Side-chain preferences of a minibinder against an ABM domain-containing protein

Target, an ABM domain-containing protein from Alphaproteobacteria: MTIPPSDQVQLVAYLVAKPGQEQALTDAITGIVPAVLTEPGCLAYSAHVSREHPGTIVMYEVWQDQAALDAHAKGASFTGLAAQFDTLLGEPLRIDLLRRIA

Starting design, an 83-residue minibinder: SDDDNLPDFFLTIKIVQFIYFVKRFIRENIERNRHGHPHYSLALLRRIERVLRRLLRAFAEEGPRAPEVKRLIREIKALIAAN

Modelled complex:
Amino acid sequence: MTIPPSDQVQLVAYLVAKPGQEQALTDAITGIVPAVLTEPGCLAYSAHVSREHPGTIVMYEVWQDQAALDAHAKGASFTGLAAQFDTLLGEPLRIDLLRRIA
Amino acid sequence: SDDDNLPDFFLTIKIVQFIYFVKRFIRENIERNRHGHPHYSLALLRRIERVLRRLLRAFAEEGPRAPEVKRLIREIKALIAAN
Repeated sequence: MTIPPSDQVQLVAYLVAKPGQEQALTDAITGIVPAVLTEPGCLAYSAHVSREHPGTIVMYEVWQDQAALDAHAKGASFTGLAAQFDTLLGEPLRIDLLRRIA
Repeated sequence: SDDDNLPDFFLTIKIVQFIYFVKRFIRENIERNRHGHPHYSLALLRRIERVLRRLLRAFAEEGPRAPEVKRLIREIKALIAAN
């Protein structure tokens, strides 16, 4: 069993679409994934539709360190997506930080 | 910690969440206030304006969000004036 380096930051993000905005949210998120994957220190960035709640997208993200995540938060991809949240989301963005235990 | 007031991830998320609530608040209030019956106190509106002005100062040198914050300040002032 291998534990990732202690500097890495892992998180999930929950993006709950407004009714009627499910496809628009999906398109906005999938549209930035290739660019985010090229950001310095991005180790994983994948979008998933919740099977239980199909209007909810769950992001799984791994960043090399806190500085990489901070740079992402200021970057054009996230800033551009976040500017749309008031029209796309039915509730505020929610973040859970994770630590891998297995 | 950075004294330059550049957003770190968590500060950025809180700002994003606040702007989300303010934009939705303004949209909902414009529809209600068309009949001259504001549904929120003047104290709340003035508090929101004060927070937006603090954010605008924080963005003074950097800001892709500064134009958006200025627009929101104008909208909140309009709701105050309509009350």

The site combines a hydrophobic surface, exposed backbone and a charged edge, and the binder meets them all with helix 1. Near the start of that helix, binder F9 lies against target L11, L69, A73 and I95. Binder F10, T12, I13 and V16 extend the packing over target L97, A73, F78, A82 and F85. Binder Q17, Y20 and F21 face the target loop from L89 to L93, while binder K23, R24 and R27 lie near target D86 and K18.

All structures and binding effects described here are computed, and none has been measured. Each trial is compared with the reference, the best design so far, which at first is the starting design. Mutations always refer to the binder.

Trial 1. F9E/Q17Y ranks far lower than the reference. The variant has no reliable bound model, so only the old contacts can guide an explanation. Glutamate puts a charge where the ring of binder F9 meets target L11, L69, A73 and I95, and tyrosine adds bulk where binder Q17 hydrogen-bonds to the backbone of target L93. Either mutation could account for the loss.

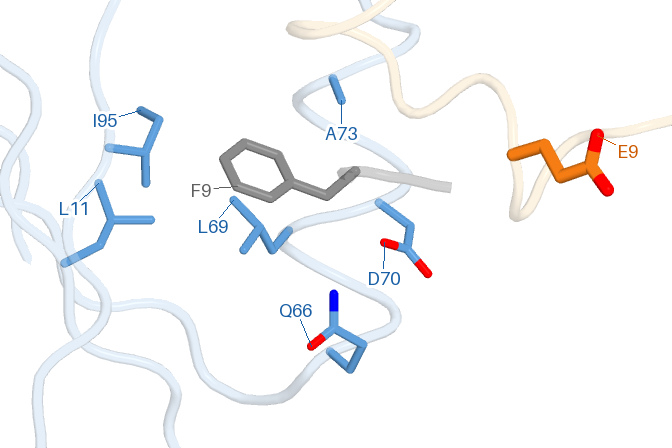
F9E laid onto the reference pose near target L11, L69, A73 and I95, with the old side chain in gray, the new one in orange and target residues in blue. The close-ups each come from a single predicted structure, whose polar contacts are dashed; the text follows the consensus of the predictions, so the two can differ.

Trial 2. A66S is predicted to impair binding severely. Binder A66 lies in a loop and makes no lasting contact with the target, yet the serine variant cannot be placed with confidence. The contacts do not explain this result.

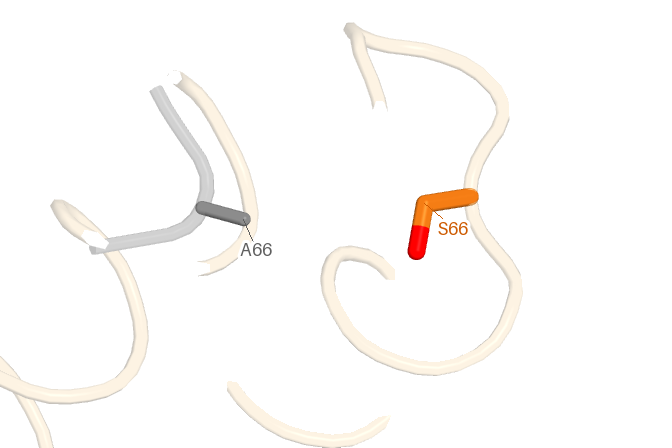
A66S laid onto the reference pose, with no target residue close enough to be drawn.

Trial 3. F9R comes out far behind in the prediction, and its binding position is uncertain. Here the change at binder position 9 stands alone. Arginine has a long aliphatic stem, but its charged tip is costly to remove from water, which probably makes it a poor partner for target L11, L69 and I95.

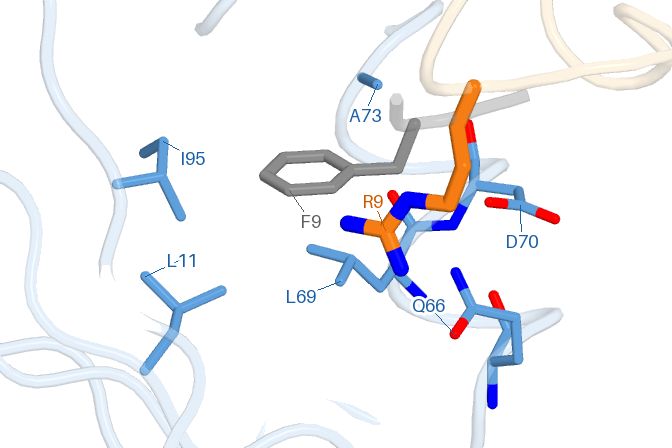
F9R overlaid on the reference pose, with target L11, L69, D70 and I95.

Trial 4. F9I/T12I is expected to reduce affinity sharply. Both new side chains are hydrophobic, but no dependable complex emerges. Isoleucine branches close to the backbone and may not fill the space taken by the flat ring of binder F9. The second mutation enlarges binder T12 and removes its hydroxyl beside target A73, and this trial cannot separate the two effects.

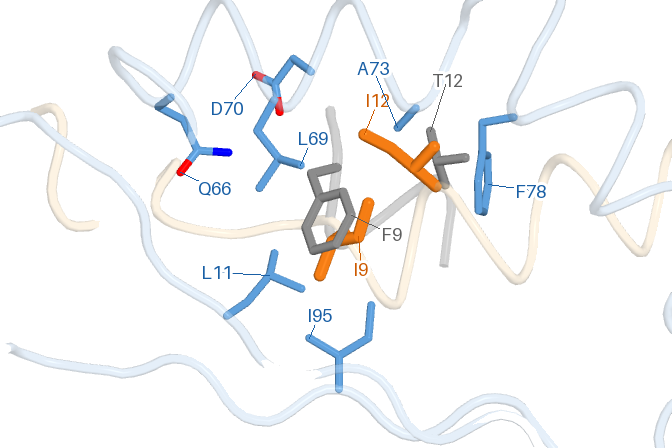
F9I/T12I with target L11, L69, A73, F78 and I95.

Trial 5. F9I/F21P is predicted to be strongly deleterious, with no well-defined bound arrangement. Besides losing the ring at position 9, the binder loses the F21 ring that rests on target P92. Proline also lacks the backbone NH needed for helical hydrogen bonding, so it may distort helix 1.

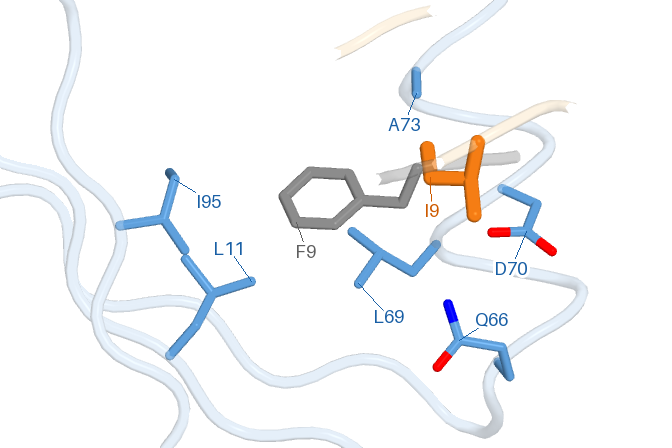
F9I laid onto the reference pose near target L11, L69, A73 and I95.

Trial 6. K23R ranks far lower. Binder K23 lies against target D86 and forms a salt bridge with it, whereas the placement of the arginine variant is unresolved. The positive charge is retained, and although the broader end of arginine might fit differently, the contacts offer no clear reason for so large a drop.

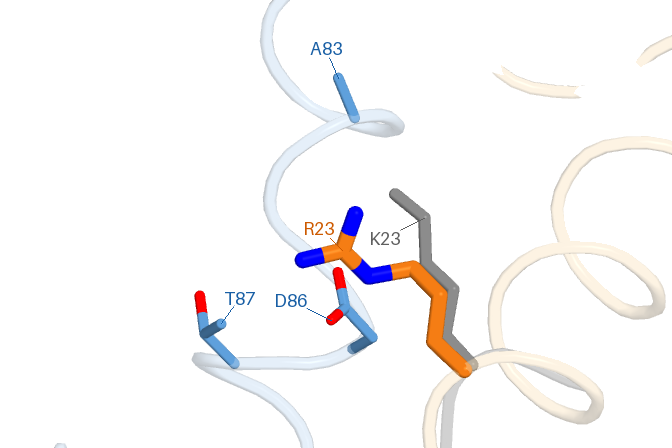
K23R overlaid on the reference pose beside target A83, D86 and T87.

Trial 7. With V16F/Q17K, predicted affinity falls steeply, and the model is too uncertain to show new contacts. Binder V16 fits against target A82 and F85, where phenylalanine may be too large. Lysine replaces the neutral amide of binder Q17, which bonds to the backbone of target L93, with a longer, charged group. Crowding, a lost hydrogen bond or both could be responsible.

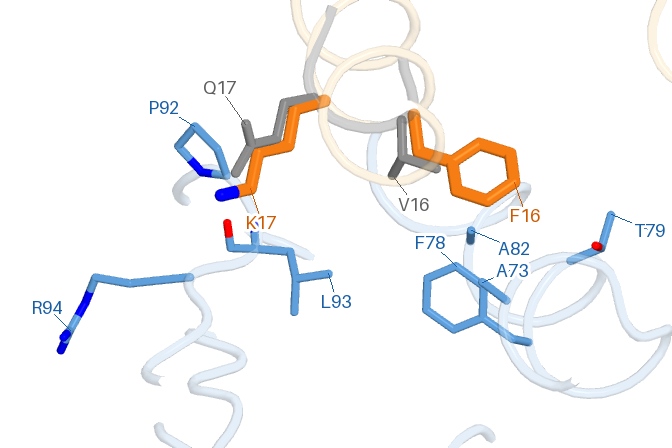
V16F/Q17K laid onto the reference pose, with target F78, A82, P92 and L93.

Trial 8. F21Y/R27Q comes out far behind in the prediction and yields no trustworthy complex. Tyrosine adds a hydroxyl to the binder ring next to target P92. Glutamine removes the positive charge of binder R27, which is close to the like charge of target K18 but also forms a salt bridge with target D86. Losing that bridge may outweigh any relief from repulsion, though neither mutation is isolated here.

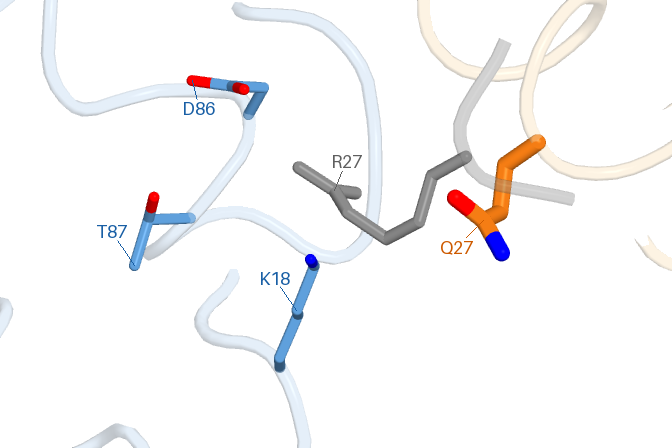
R27Q with target K18, D86 and T87.

Trial 9. Y20A is predicted to impair binding. Binder Y20 lies across target F85, D86, L89, E91 and P92 and hydrogen-bonds to the backbone of target L89 and E91. A methyl group can supply neither that broad surface nor the hydroxyl, which plausibly explains the decline and the lack of a settled binding position.

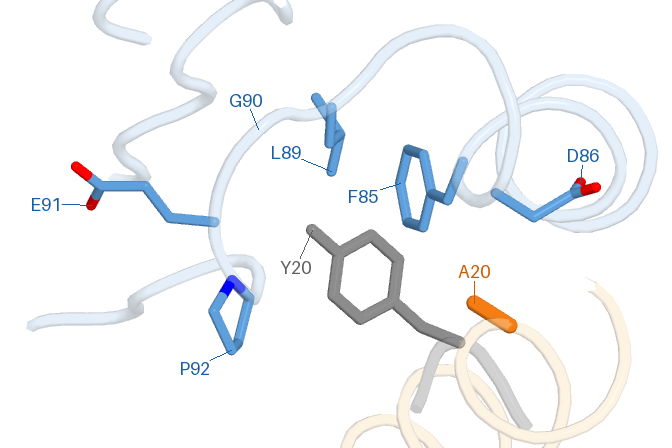
Y20A among target F85, D86, L89, G90, E91 and P92.

Trial 10. F9V/K23R is expected to reduce affinity greatly, and the binder again cannot be positioned reliably. Valine offers much less surface than phenylalanine to target L11, L69 and I95. However, K23R beside target D86 already ranks far lower by itself in this reference, so the result says little about valine.

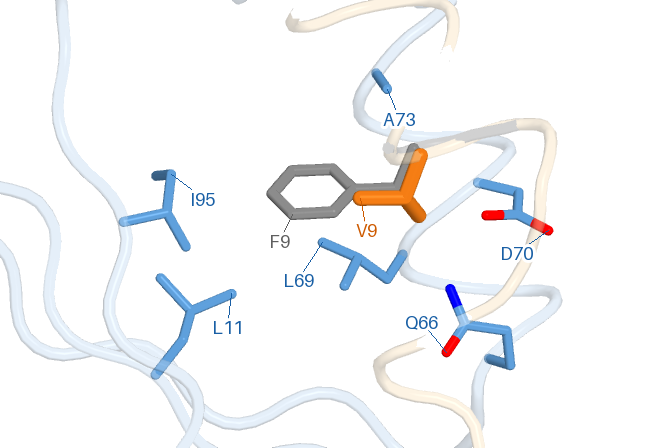
F9V overlaid on the reference pose near target L11, L69, A73 and I95.

Trial 11. K23E is predicted to be strongly deleterious. No credible bound model is available, but the old contact suggests a cause. Reversing the charge of binder K23 would replace its salt bridge to target D86 with two neighboring carboxylates. The starting design is still the reference.

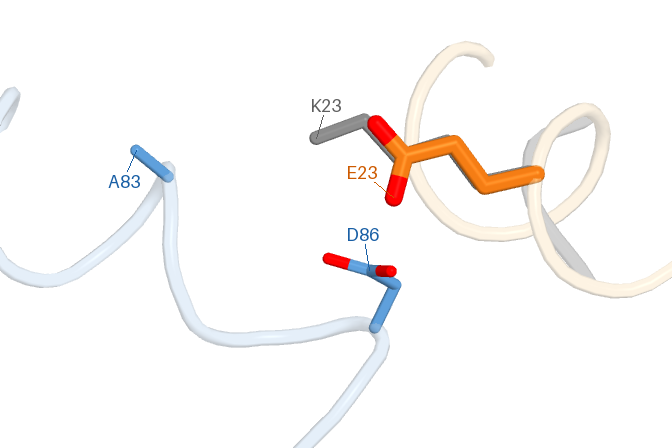
K23E laid onto the reference pose beside target A83 and D86.

Trial 12. Q17N is predicted to improve binding. Asparagine keeps the amide on a side chain one methylene shorter. It preserves the hydrogen bond to the backbone of target L93 and also rests against target P92, while binder K23 gains a hydrogen bond to the backbone of target A83. The shorter reach may let helix 1 sit more snugly against the target loop. Q17N is carried forward in the new reference.

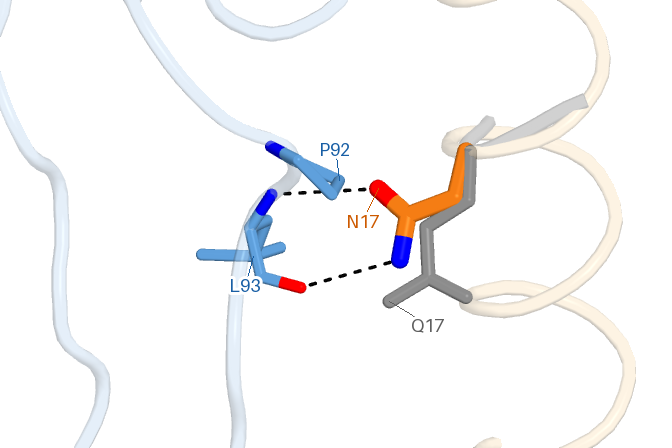
Q17N with target P92 and L93.

Trial 13. R27E ranks lower and is not kept. Binder R27 forms a salt bridge with target D86 while lying near target K18. Glutamate could in principle pair with that lysine, but in the model it finds no stable partner. The likely cost is a salt bridge given up with nothing in return.

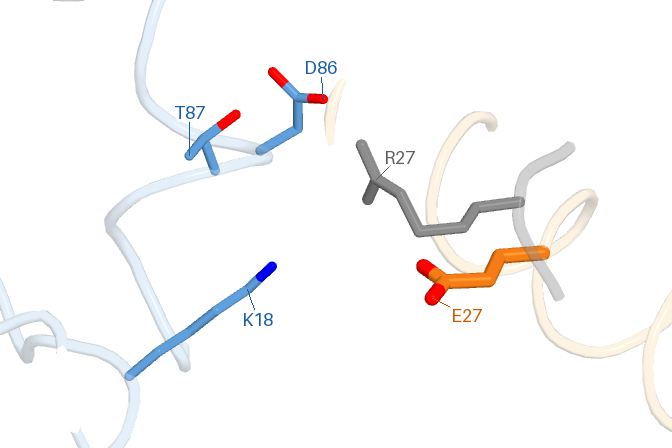
R27E with target K18, D86 and T87.

Trial 14. F10E/L56E comes out far ahead in the prediction. In the current reference, binder F10 no longer holds its contact with the target, whereas E10 lies against target L97, presumably through its methylene groups. Binder position 56, in helix 2, has no persistent target contact before or after. Elsewhere, binder Y20 gains a hydrogen bond to the backbone of target G90, and binder K23 loses its bond to target A83. These modest shifts do not fully explain the large gain, and neither mutation can be credited alone. Both join Q17N in the reference.

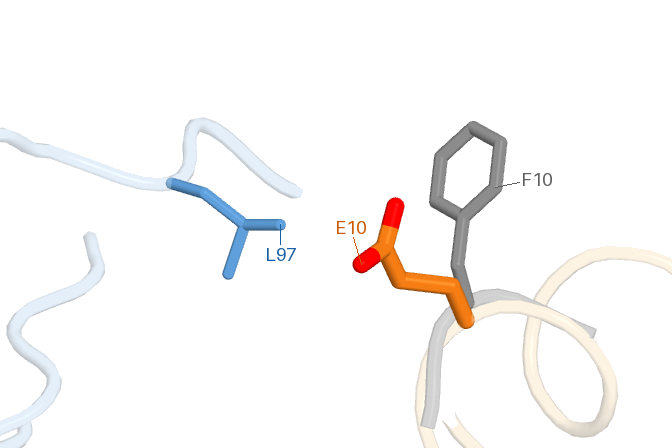
F10E beside target L97.

Trial 15. F9I is expected to reduce affinity sharply. Binder F9 contacts target L11, L69, D70 and I95, with a backbone hydrogen bond to D70, but isoleucine reaches only target L69 and L97. Nearby contacts also disappear: binder P7 with target Q66, binder I13 with target F78, and the salt bridge from binder D8 to target K74. Binder V16 picks up target F78, evidently without making up the loss. The ring at position 9 appears to seat this whole end of the helix, and it stays.

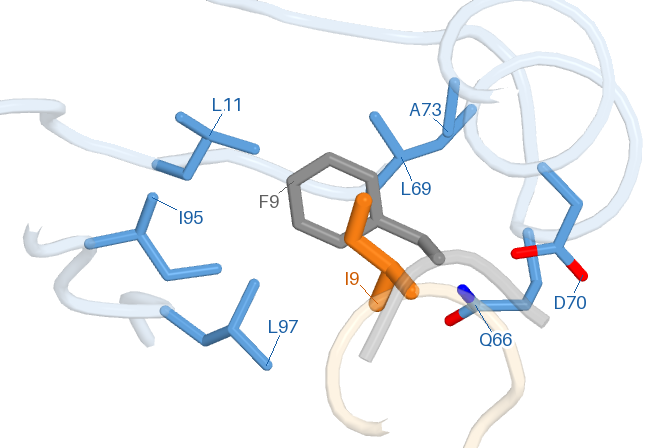
F9I among target L11, L69, D70, I95 and L97.

Trial 16. E10K/R24T is predicted to be neutral, so the reference is unchanged. Lysine meets target L97 as glutamate does, suggesting that this contact does not depend on the sign of the charge. Binder R24 bonds to the backbone of target G90, while threonine only grazes target D86. Binder F9 gains contact with target L97, but binder P7 and D8 lose their packing against target Q66 and D70, and binder Y20 loses its bond to target G90. These changes may be minor or may offset one another.

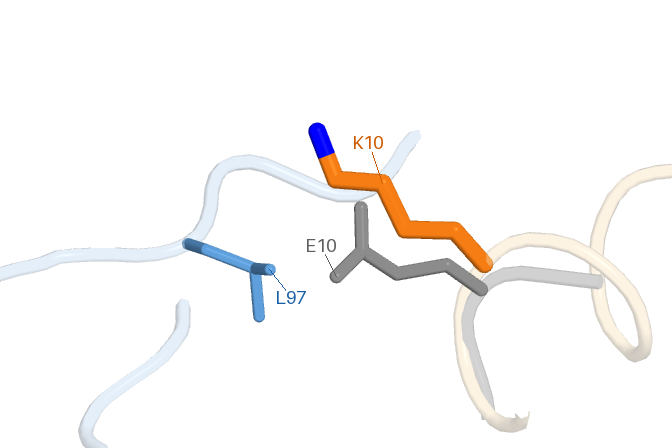
E10K beside target L97.

Trial 17. F21Y/K23R ranks about level with the reference and is not adopted. Neither phenylalanine nor tyrosine at binder position 21 engages the target consistently in this background. Binder R23 stays against target D86, though without the salt bridge that lysine makes. The contrast with trial 6 suggests that the cost of K23R depends on the rest of the binder.

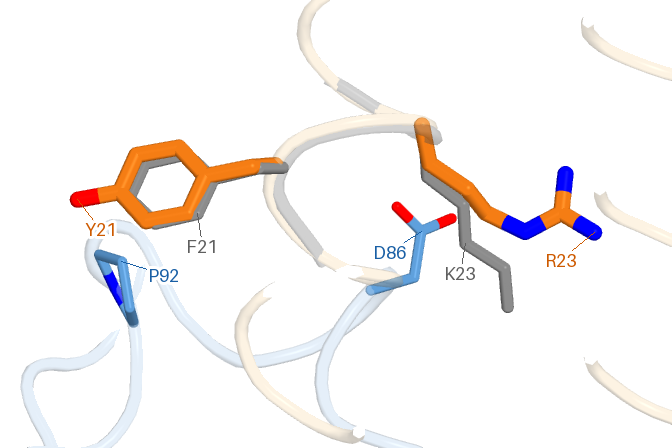
F21Y/K23R with target D86 and P92.

Trial 18. F21L is expected to enhance affinity. Leucine rests against target P92, restoring a contact that binder F21 makes in the starting design but lacks in the reference. It favors a helical backbone, and its smaller aliphatic side chain may fit the proline ring more readily. F21L is added to the reference.

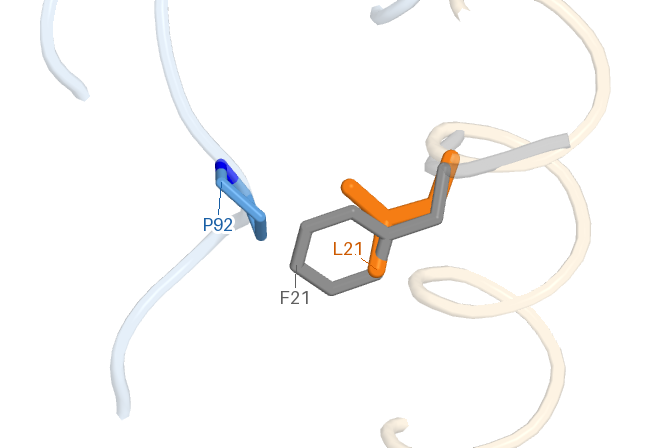
F21L beside target P92.

Trial 19. A81R leaves predicted binding essentially unchanged. Binder position 81 is in helix 3, and neither alanine nor arginine makes a sustained contact with the target, which is consistent with a neutral result. The mutation is not retained.

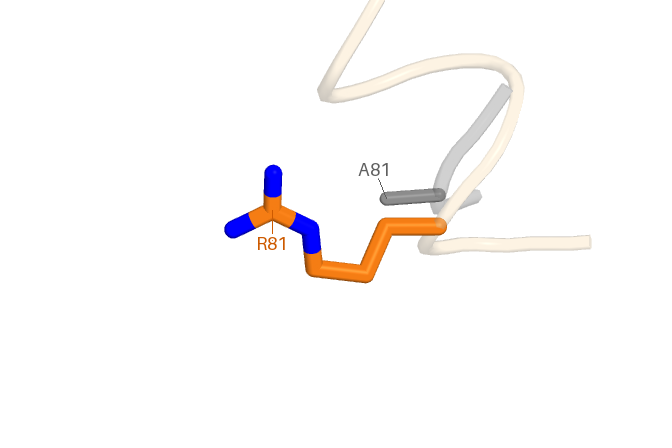
A81R, with no target residue near enough to be drawn.

The best design of the series is the one from trial 18. It carries F10E/Q17N/F21L/L56E, ranks far higher than the starting design and has a confidently predicted interface.

Final design: SDDDNLPDFELTIKIVNFIYLVKRFIRENIERNRHGHPHYSLALLRRIERVLRRLERAFAEEGPRAPEVKRLIREIKALIAAN

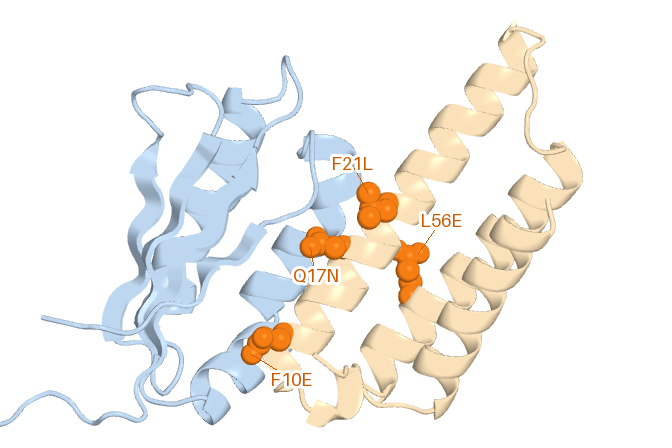
The whole final complex, with the target in pale blue, the binder in pale orange and the side chains that differ from the start as orange spheres.

Against this target, the predictions favor a helix anchored by aromatic residues at binder positions 9 and 20. Phenylalanine at 9 covers target L11, L69 and I95, and every variant that replaces it ranks far lower, even when the only change is to hydrophobic isoleucine. Tyrosine at 20 combines packing around target F85 and P92 with hydrogen bonds to the loop backbone. Between them, binder T12, I13 and V16 provide moderately sized side chains for target A73, F78, A82 and F85. Enlarging position 12 or 16 fares poorly, but is tested only alongside other mutations.

Beside target P92 and L93, the predictions prefer the short amide of asparagine at binder position 17 and leucine at 21. Near target D86 they favor positive side chains, with lysine the safer choice at binder position 23 and arginine at 27. Glutamates at binder positions 10 and 56 are favored as a pair, although lysine at 10 can also reach target L97. The changes to avoid, as modelled, are a charged or smaller side chain at 9, removal of the tyrosine at 20, a negative charge at 23 or 27 and, more tentatively, proline within the binding helix.